Side-chain replacements in a nanobody against a GreA/GreB domain protein

The target was the transcription elongation factor GreA/GreB C-terminal domain-containing protein from Actinomycetota.

Target sequence: MSTKATTSRGRNRNASQALRLTPGGYSGIAERIVDIREQRLPELRPLLVDKERDERDVAEFERLLVEANDLEALLAEAEIMTDDDLAFDGRIEVGMRVKVSMADGSHDWVRIVHPAEAFLDGERISQTSPLATALVGARKSDAVWVAAPSGVWSCTVLDVDPSVIDG

Starting nanobody, numbered sequentially along the chain: QVQLQESGGGLVQAGGSLRLSCAASGRTFSLNIVGWFRQAPGKEREFVAAIILSEGINNYADSVKGRFTISRDNAKNTVYLQMNSLKPEDTAVYYCAASSPGSPGNRIQYWGQGTQVTVSS

Structure prediction before any mutation:
């Protein structure tokens, strides 16, 4: 089934303001919605009518319902990124994976994503995070300052994978 | 553009103190973050300390916390590293490093040539 993402490719007025998700981000959110509506809510519903019901189950049901509604509204507005959308010139952009050397000497891969999909795994970091903010626009081999309210530190870009597609 | 010149290095006994200076010249109004790195022979360059000039927020490597203090004098376009309670393992070439907001990705764009600090036991 094709997505609607290809219909939004041509508009540039406020295009940087558009909600853009990686393909894995879009599908991960869609899977979360299905899990909520087809597994979690039905599992909780019988517990809500029990005379000895637990109010924590009621609160969880209501939280999940709000979450599912919010995620559905988000996907309705989202555009799906493609590799063709990124004319890779060596600069890190949202959607890409970056291998970084942290100040403590550790090496990690991160993927810079819209905040809405940052929760999907430990590799994803929000484009608004201090680390992502420092990395966007940098190139392989650059050292960057990461400036956060908690302090300032450095990291080095070891490698850039420009594909928005999860391997 | 911007030039960074370190000074204040030298030979000092363990337990002693030195103050390093990083004087910035050129278009220094554009700088936003200044810091210090060090590199000992045979080791990788390591972060020592940095300061965000507009806010004074700073940070230090764990190995120097409590002993080193970074500060600035905006009137002189100079950043200082006060190094107290020096140890032989602090022996290294110390480099000043800086970025400007016009740099993509907060890239560290400017580096000094380094000043040698040697701590004898």
């Amino acid at each position: 089934m094709s997505t609607k993402a290809t219909t939004s490719r041509g508009r540039n007025r406020n295009a940087s303001q558009a909600l853009r998700l990686t393909p894995g981000g879009y599908s991960g959110i869609a899977e979360r919605i299905v899990d909520i509506r087809e597994q979690r809510l039905p599992e909780l519903r019988p517990l809500l009518v029990d005379k000895e019901r637990d109010e924590r189950d009621v609160a969880e049901f209501e939280r999940l319902l709000v979450e599912a509604n919010d995620l559905e509204a988000l996907l309705a507005e989202a555009e799906i990124m493609t590799d063709d959308d990124l004319a890779f010139d060596g600069r890190i952009e949202v959607g890409m994976r970056v291998k970084v050397s942290m100040a403590d000497g550790s090496h990690d891969w991160v993927r810079i994503v819209h905040p809405a999909e940052a929760f999907l795994d430990g590799e994803r970091i929000s484009q608004t995070s201090p680390l992502a903010t420092a990395l966007v626009g940098a190139r392989k081999s650059d050292a960057v300052w990461v400036a956060a309210p908690s302090g300032v530190w450095s990291c080095t870009v070891l490698d850039v994978d420009p594909s928005v597609i999860d391997g | 553009q911007v030039q960074l010149q370190e000074s204040g290095g030298g030979l000092v006994q363990a337990g002693g103190s030195l103050r390093l200076s990083c004087a910035a010249s050129g278009r220094t109004f554009s700088l936003n973050i200044v810091g210090w790195f060090r590199q000992a022979p045979g080791k990788e360059r390591e972060f020592v300390a940095a300061i965000i000039l507009s806010e004074g927020i700073n940070n230090y490597a764990d190995s120097v916390k409590g002993r080193f203090t970074i500060s600035r004098d905006n009137a002189k376009n100079t950043v200082y590293l006060q190094m107290n309670s020096l140890k032989p393992e602090d022996t290294a070439v110390y480099y000043c490093a800086a970025s400007s907001p016009g740099s993509p990705g907060n890239r560290i764009q400017y580096w000094g040539q380094g000043t040698q600090v040697t701590v004898s036991s």

All structures and outcomes described here were computed predictions, and none was measured.

1. Asn59→His in CDR2 together with Ile108→Met in CDR3 was predicted to be strongly harmful relative to the starting design, which served as the baseline. Asn59 had lain against target Val152 and hydrogen-bonded to its backbone. Ile108 had formed a main-chain hydrogen bond with target Ala143 and packed along the strand from Ala143 to Trp145. The variant could not be placed reliably on the target, and the effects of the two replacements could not be separated.

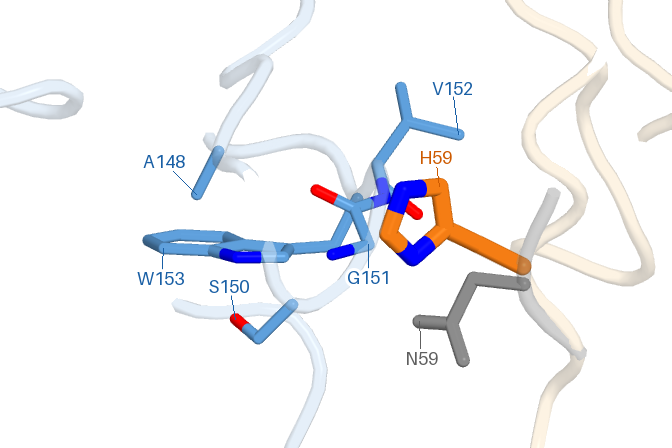
Asn59→His laid onto the baseline pose near target Gly151, Val152 and Trp153, with the old side chain gray, the new one orange and target residues blue. Here and below, any dashes link polar atoms that lie close in one sampled model; the text counts only contacts that most of the models share.

2. Pro104→Arg with Ile108→Ala, both in CDR3, was also predicted to be very harmful. Pro104 had rested on target loop residue Gly137. Giving up a rigid proline and a branched hydrophobic side chain may have loosened CDR3, but there was no dependable pose in which to check this.

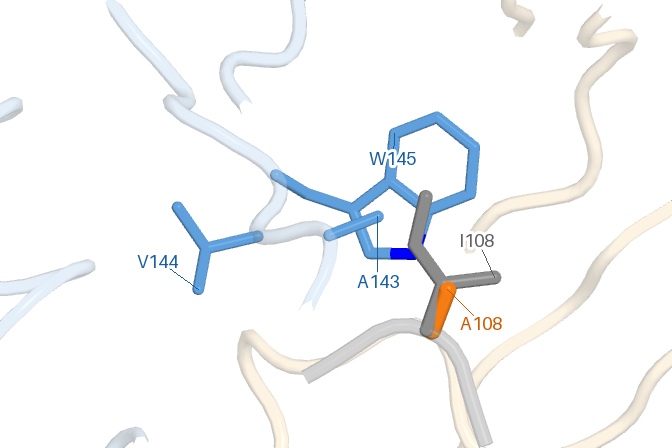
Ile108→Ala beside target Ala143, Val144 and Trp145.

3. Ile108→Ala alone was predicted to be harmful, though less so than with Pro104→Arg. Alanine kept the main-chain bond to target Ala143 and the contact with Trp145 but no longer packed against Ala143 or Val144. New contacts from binder Phe37, Phe47 and Ser99 did not compensate, suggesting that isoleucine's fit along the strand mattered.

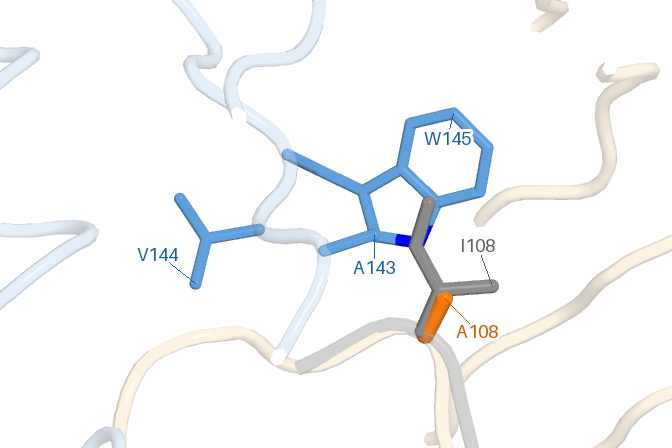
Ile108→Ala as a single replacement, with target Ala143, Val144 and Trp145.

4. For Gly105→Tyr with Ile108→Phe, the predicted effect was severely harmful. Gly105 in CDR3 had only grazed target Thr133 to Val136 and Val144. Either new ring might have crowded the loop against the target, although no credible complex emerged to show it.

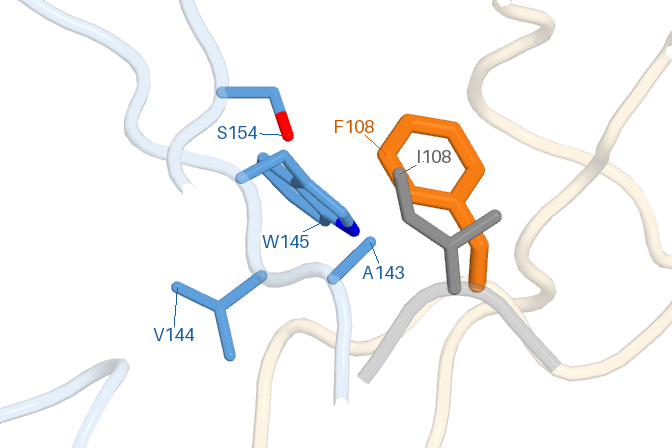
Ile108→Phe near target Ala143, Val144, Trp145 and Ser154.

5. Combining Ser99→Ala with Ile108→Tyr was predicted to be strongly harmful. Ser99 in CDR3 had made only glancing contact with target Trp145, and the variant's binding mode was unresolved. Both aromatic replacements at 108 were consistent with a site suited to an aliphatic side chain, but neither was tested alone.

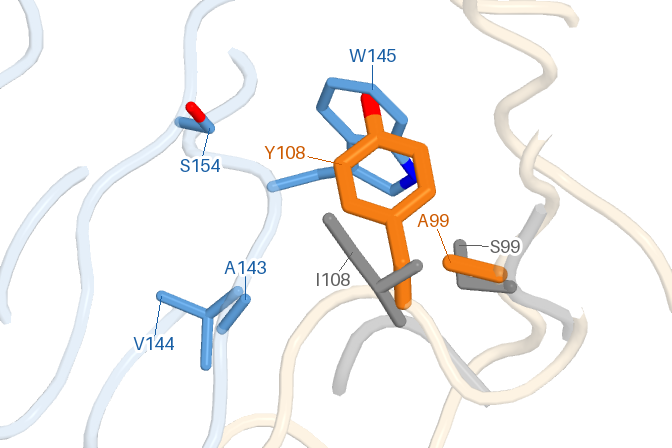
Ile108→Tyr and Ser99→Ala laid onto the baseline pose, with target Ala143, Val144, Trp145 and Ser154.

6. Asn106→Leu in CDR3 was predicted to be harmful. Leucine retained the main-chain hydrogen bond and the packing with target Trp145, but lost the additional bond that asparagine's side chain had made to that residue's backbone. A similarly sized side chain without an amide apparently offered nothing in return.

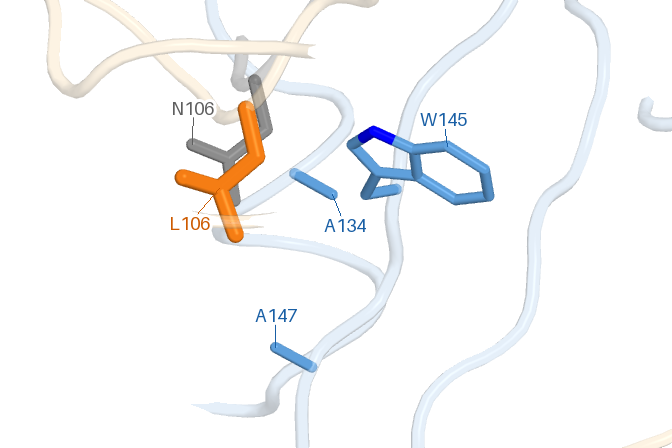
Asn106→Leu among target Ala134, Trp145 and Ala147.

7. Val34→Met in CDR1 with Asn59→Trp came out as very harmful in the prediction. Val34 had scarcely reached target Trp145, whereas Asn59 had bonded directly to the target backbone at Val152. Exchanging that small amide for a bulky indole was a plausible cause, but without a trustworthy pose or a single replacement this remained an inference.

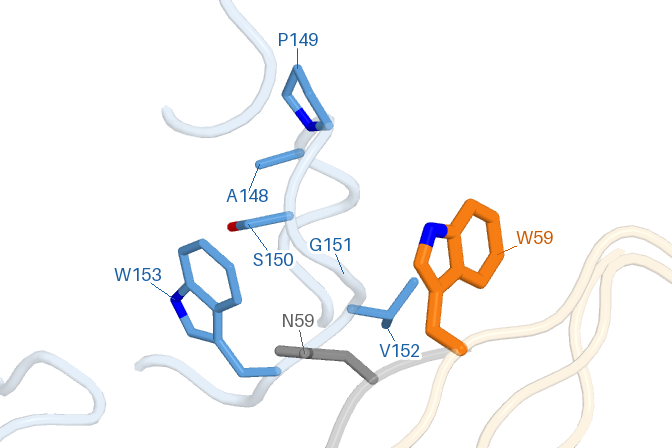
Asn59→Trp beside the target segment from Ala148 to Trp153.

8. Arg107→His in CDR3 was predicted to be harmless, leaving the design about level with the baseline. Histidine kept arginine's packing against target Asp142 and added a hydrogen bond to it, while binder Phe47 gained contact with target Ala103. The acidic neighbour seemed to accept either polar side chain, and Arg107 was retained.

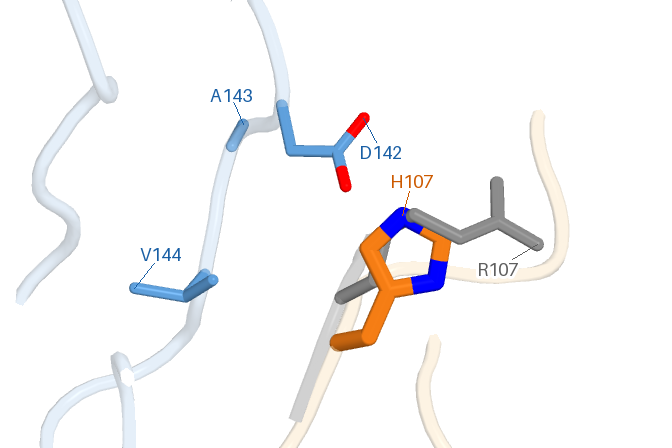
Arg107→His with target Asp142, Ala143 and Val144.

9. Gly35→Asp in CDR1 paired with Ser99→Leu was predicted to be severely harmful. Both original residues were small and lay at the edge of target Trp145. A carboxylate or a larger aliphatic group may have intruded on the space for its indole ring, though the variant could not be positioned with confidence.

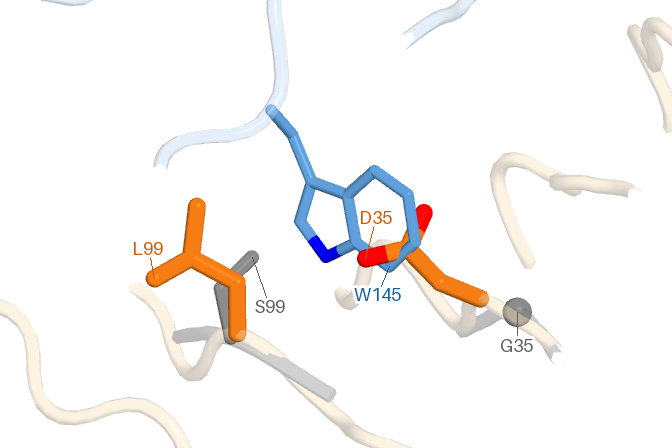
Ser99→Leu and Gly35→Asp laid onto the baseline pose around target Trp145.

10. Gly105→Lys was predicted to be helpful, and this variant became the baseline. Where glycine had merely brushed the surface, lysine packed against Thr133 in a target helix. Binder Phe47 also reached target Ala103, but that contact had brought no net gain in variant 8. The likelier explanation was the reach of the long, flexible side chain, for which no salt bridge was seen.

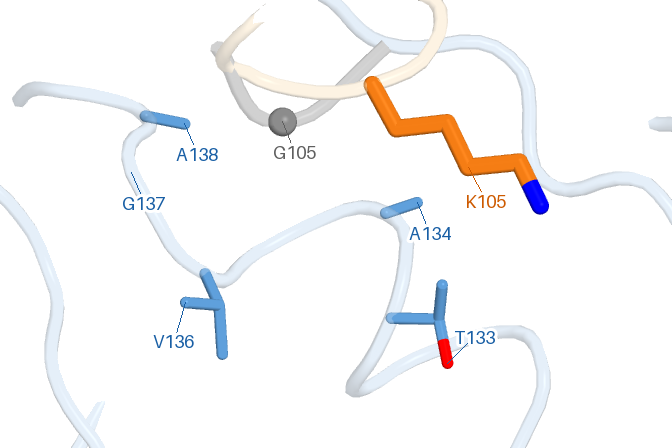
Gly105→Lys near target Thr133, Ala134, Val136, Gly137 and Ala138.

11. On the Lys105 baseline, Ile33→Phe in CDR1 was predicted to be strongly harmful. Ile33 had packed against both target Trp145 and Val152, and the variant had no reliable pose. Since phenylalanine is also hydrophobic, its size and flat shape were the probable difficulty.

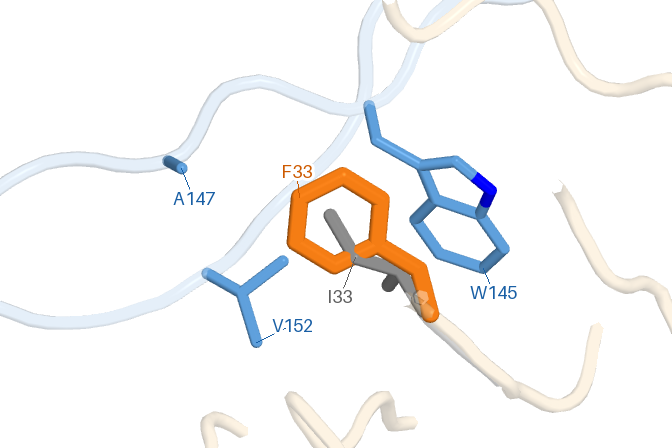
Ile33→Phe with target Trp145, Ala147 and Val152.

12. The prediction for Asn59→Ser with Ser99→Phe was likewise very harmful. Serine may have been too short to reproduce the Asn59 bond to target Val152, and phenylalanine may have crowded target Trp145. The modelled complex was too uncertain to distinguish these possibilities.

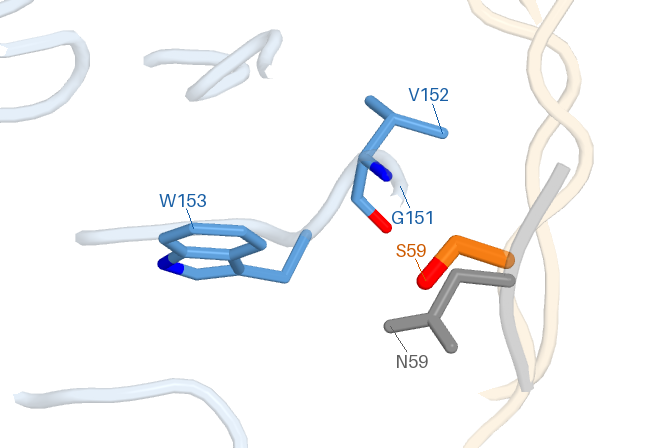
Asn59→Ser laid onto the baseline pose beside target Gly151, Val152 and Trp153.

13. Ile52→Tyr in CDR2 was predicted to be severely harmful. Ile52 had made a nonpolar contact with target Val152, and this replacement alone left the nanobody without a well-defined placement. As at position 33, a large ring appeared to be a poor substitute for a compact, branched side chain.

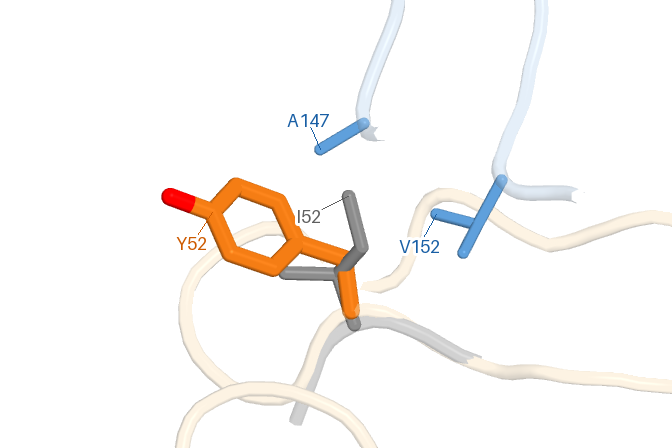
Ile52→Tyr near target Ala147 and Val152.

14. Asn106→Glu had a harmful predicted effect. In this baseline Asn106 showed only the main-chain bond and the packing with target Trp145, and glutamate kept both, so the contacts did not explain the result. A negative charge may have been unfavorable beside this largely nonpolar patch.

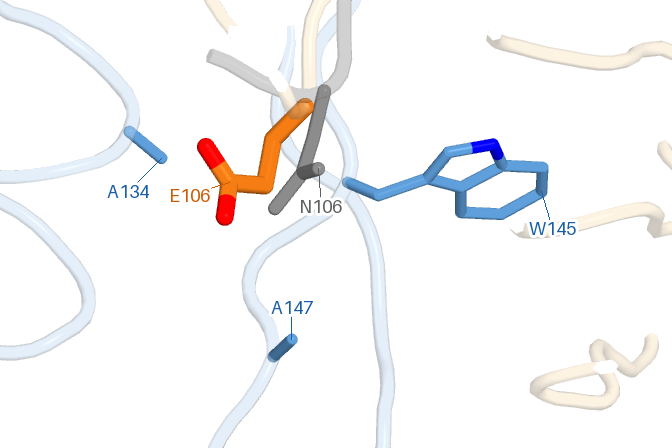
Asn106→Glu among target Ala134, Trp145 and Ala147.

15. Ile57→Val in CDR2 with Asn106→Tyr was predicted to be helpful, and both replacements joined Lys105 in the baseline. Valine touched target Gly151 as isoleucine had. Tyrosine preserved the main-chain bond and the packing with target Trp145 and extended to Ala147, a contact that neither leucine nor glutamate had made. This may have accounted for the gain, although neither replacement was tested alone.

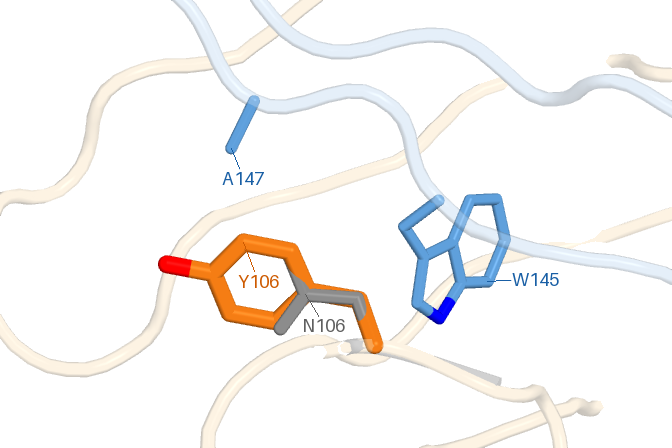
Asn106→Tyr with target Trp145 and Ala147.

16. Gly35→Val was predicted to be strongly harmful against that baseline and was not kept. Gly35 had been only marginally in contact with target Trp145, yet the variant yielded no convincing complex. In line with variant 9, this suggested that the absence of a side chain here left room for the tryptophan.

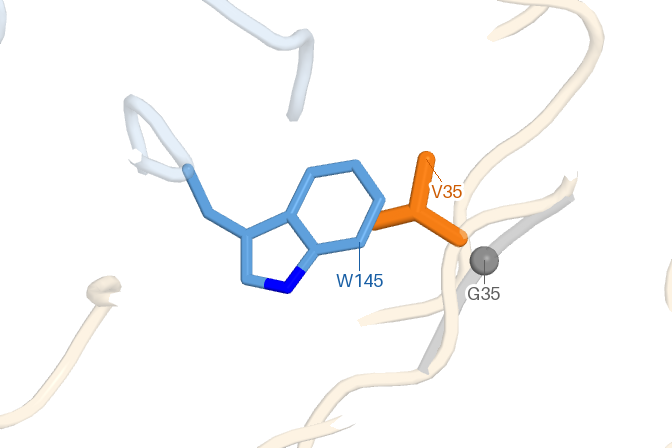
Gly35→Val laid onto the baseline pose next to target Trp145.

The best design overall was variant 15, carrying Ile57→Val, Gly105→Lys and Asn106→Tyr. It was predicted to be much better than the starting nanobody, and its interface was modelled with moderate confidence.

Final sequence: QVQLQESGGGLVQAGGSLRLSCAASGRTFSLNIVGWFRQAPGKEREFVAAIILSEGVNNYADSVKGRFTISRDNAKNTVYLQMNSLKPEDTAVYYCAASSPGSPKYRIQYWGQGTQVTVSS

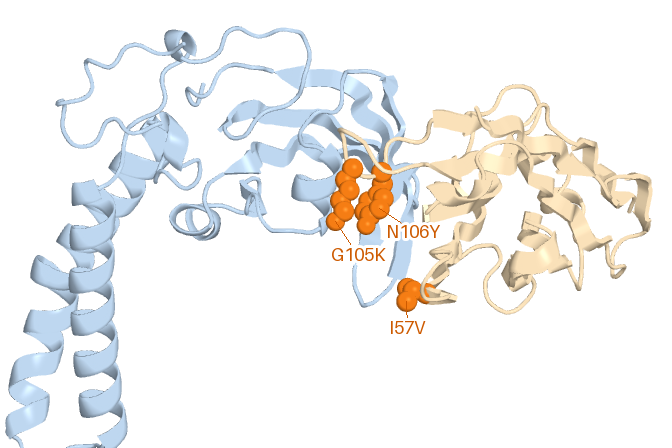
The final complex, with the target pale blue, the binder pale orange and binder Val57, Lys105 and Tyr106 as orange spheres.

Taken together, the predictions favored a binder that enclosed target Trp145 and Val152 with closely fitting nonpolar side chains. Binder Ile33 and Ala50 contacted both, framework Phe37 and Phe47 lay against the tryptophan, and Ile52 and Asn59 met the valine, with Asn59 bonding to its backbone. CDR3 paired with the target strand through main-chain bonds from binder positions 106 and 108 to Trp145 and Ala143, respectively.

The preferred side chains were isoleucine at 33, 52 and 108 and none at 35. Gains came with added reach at the margins, from lysine at 105 and from tyrosine at 106 alongside valine at 57, while 107 accepted arginine or histidine. The predictions disfavored aromatic rings at 33 and 52, valine at 35, alanine at 108, and leucine or glutamate at 106. They also supported keeping Asn59, Ser99 and Pro104, though less firmly, because these were replaced only in combination with other changes.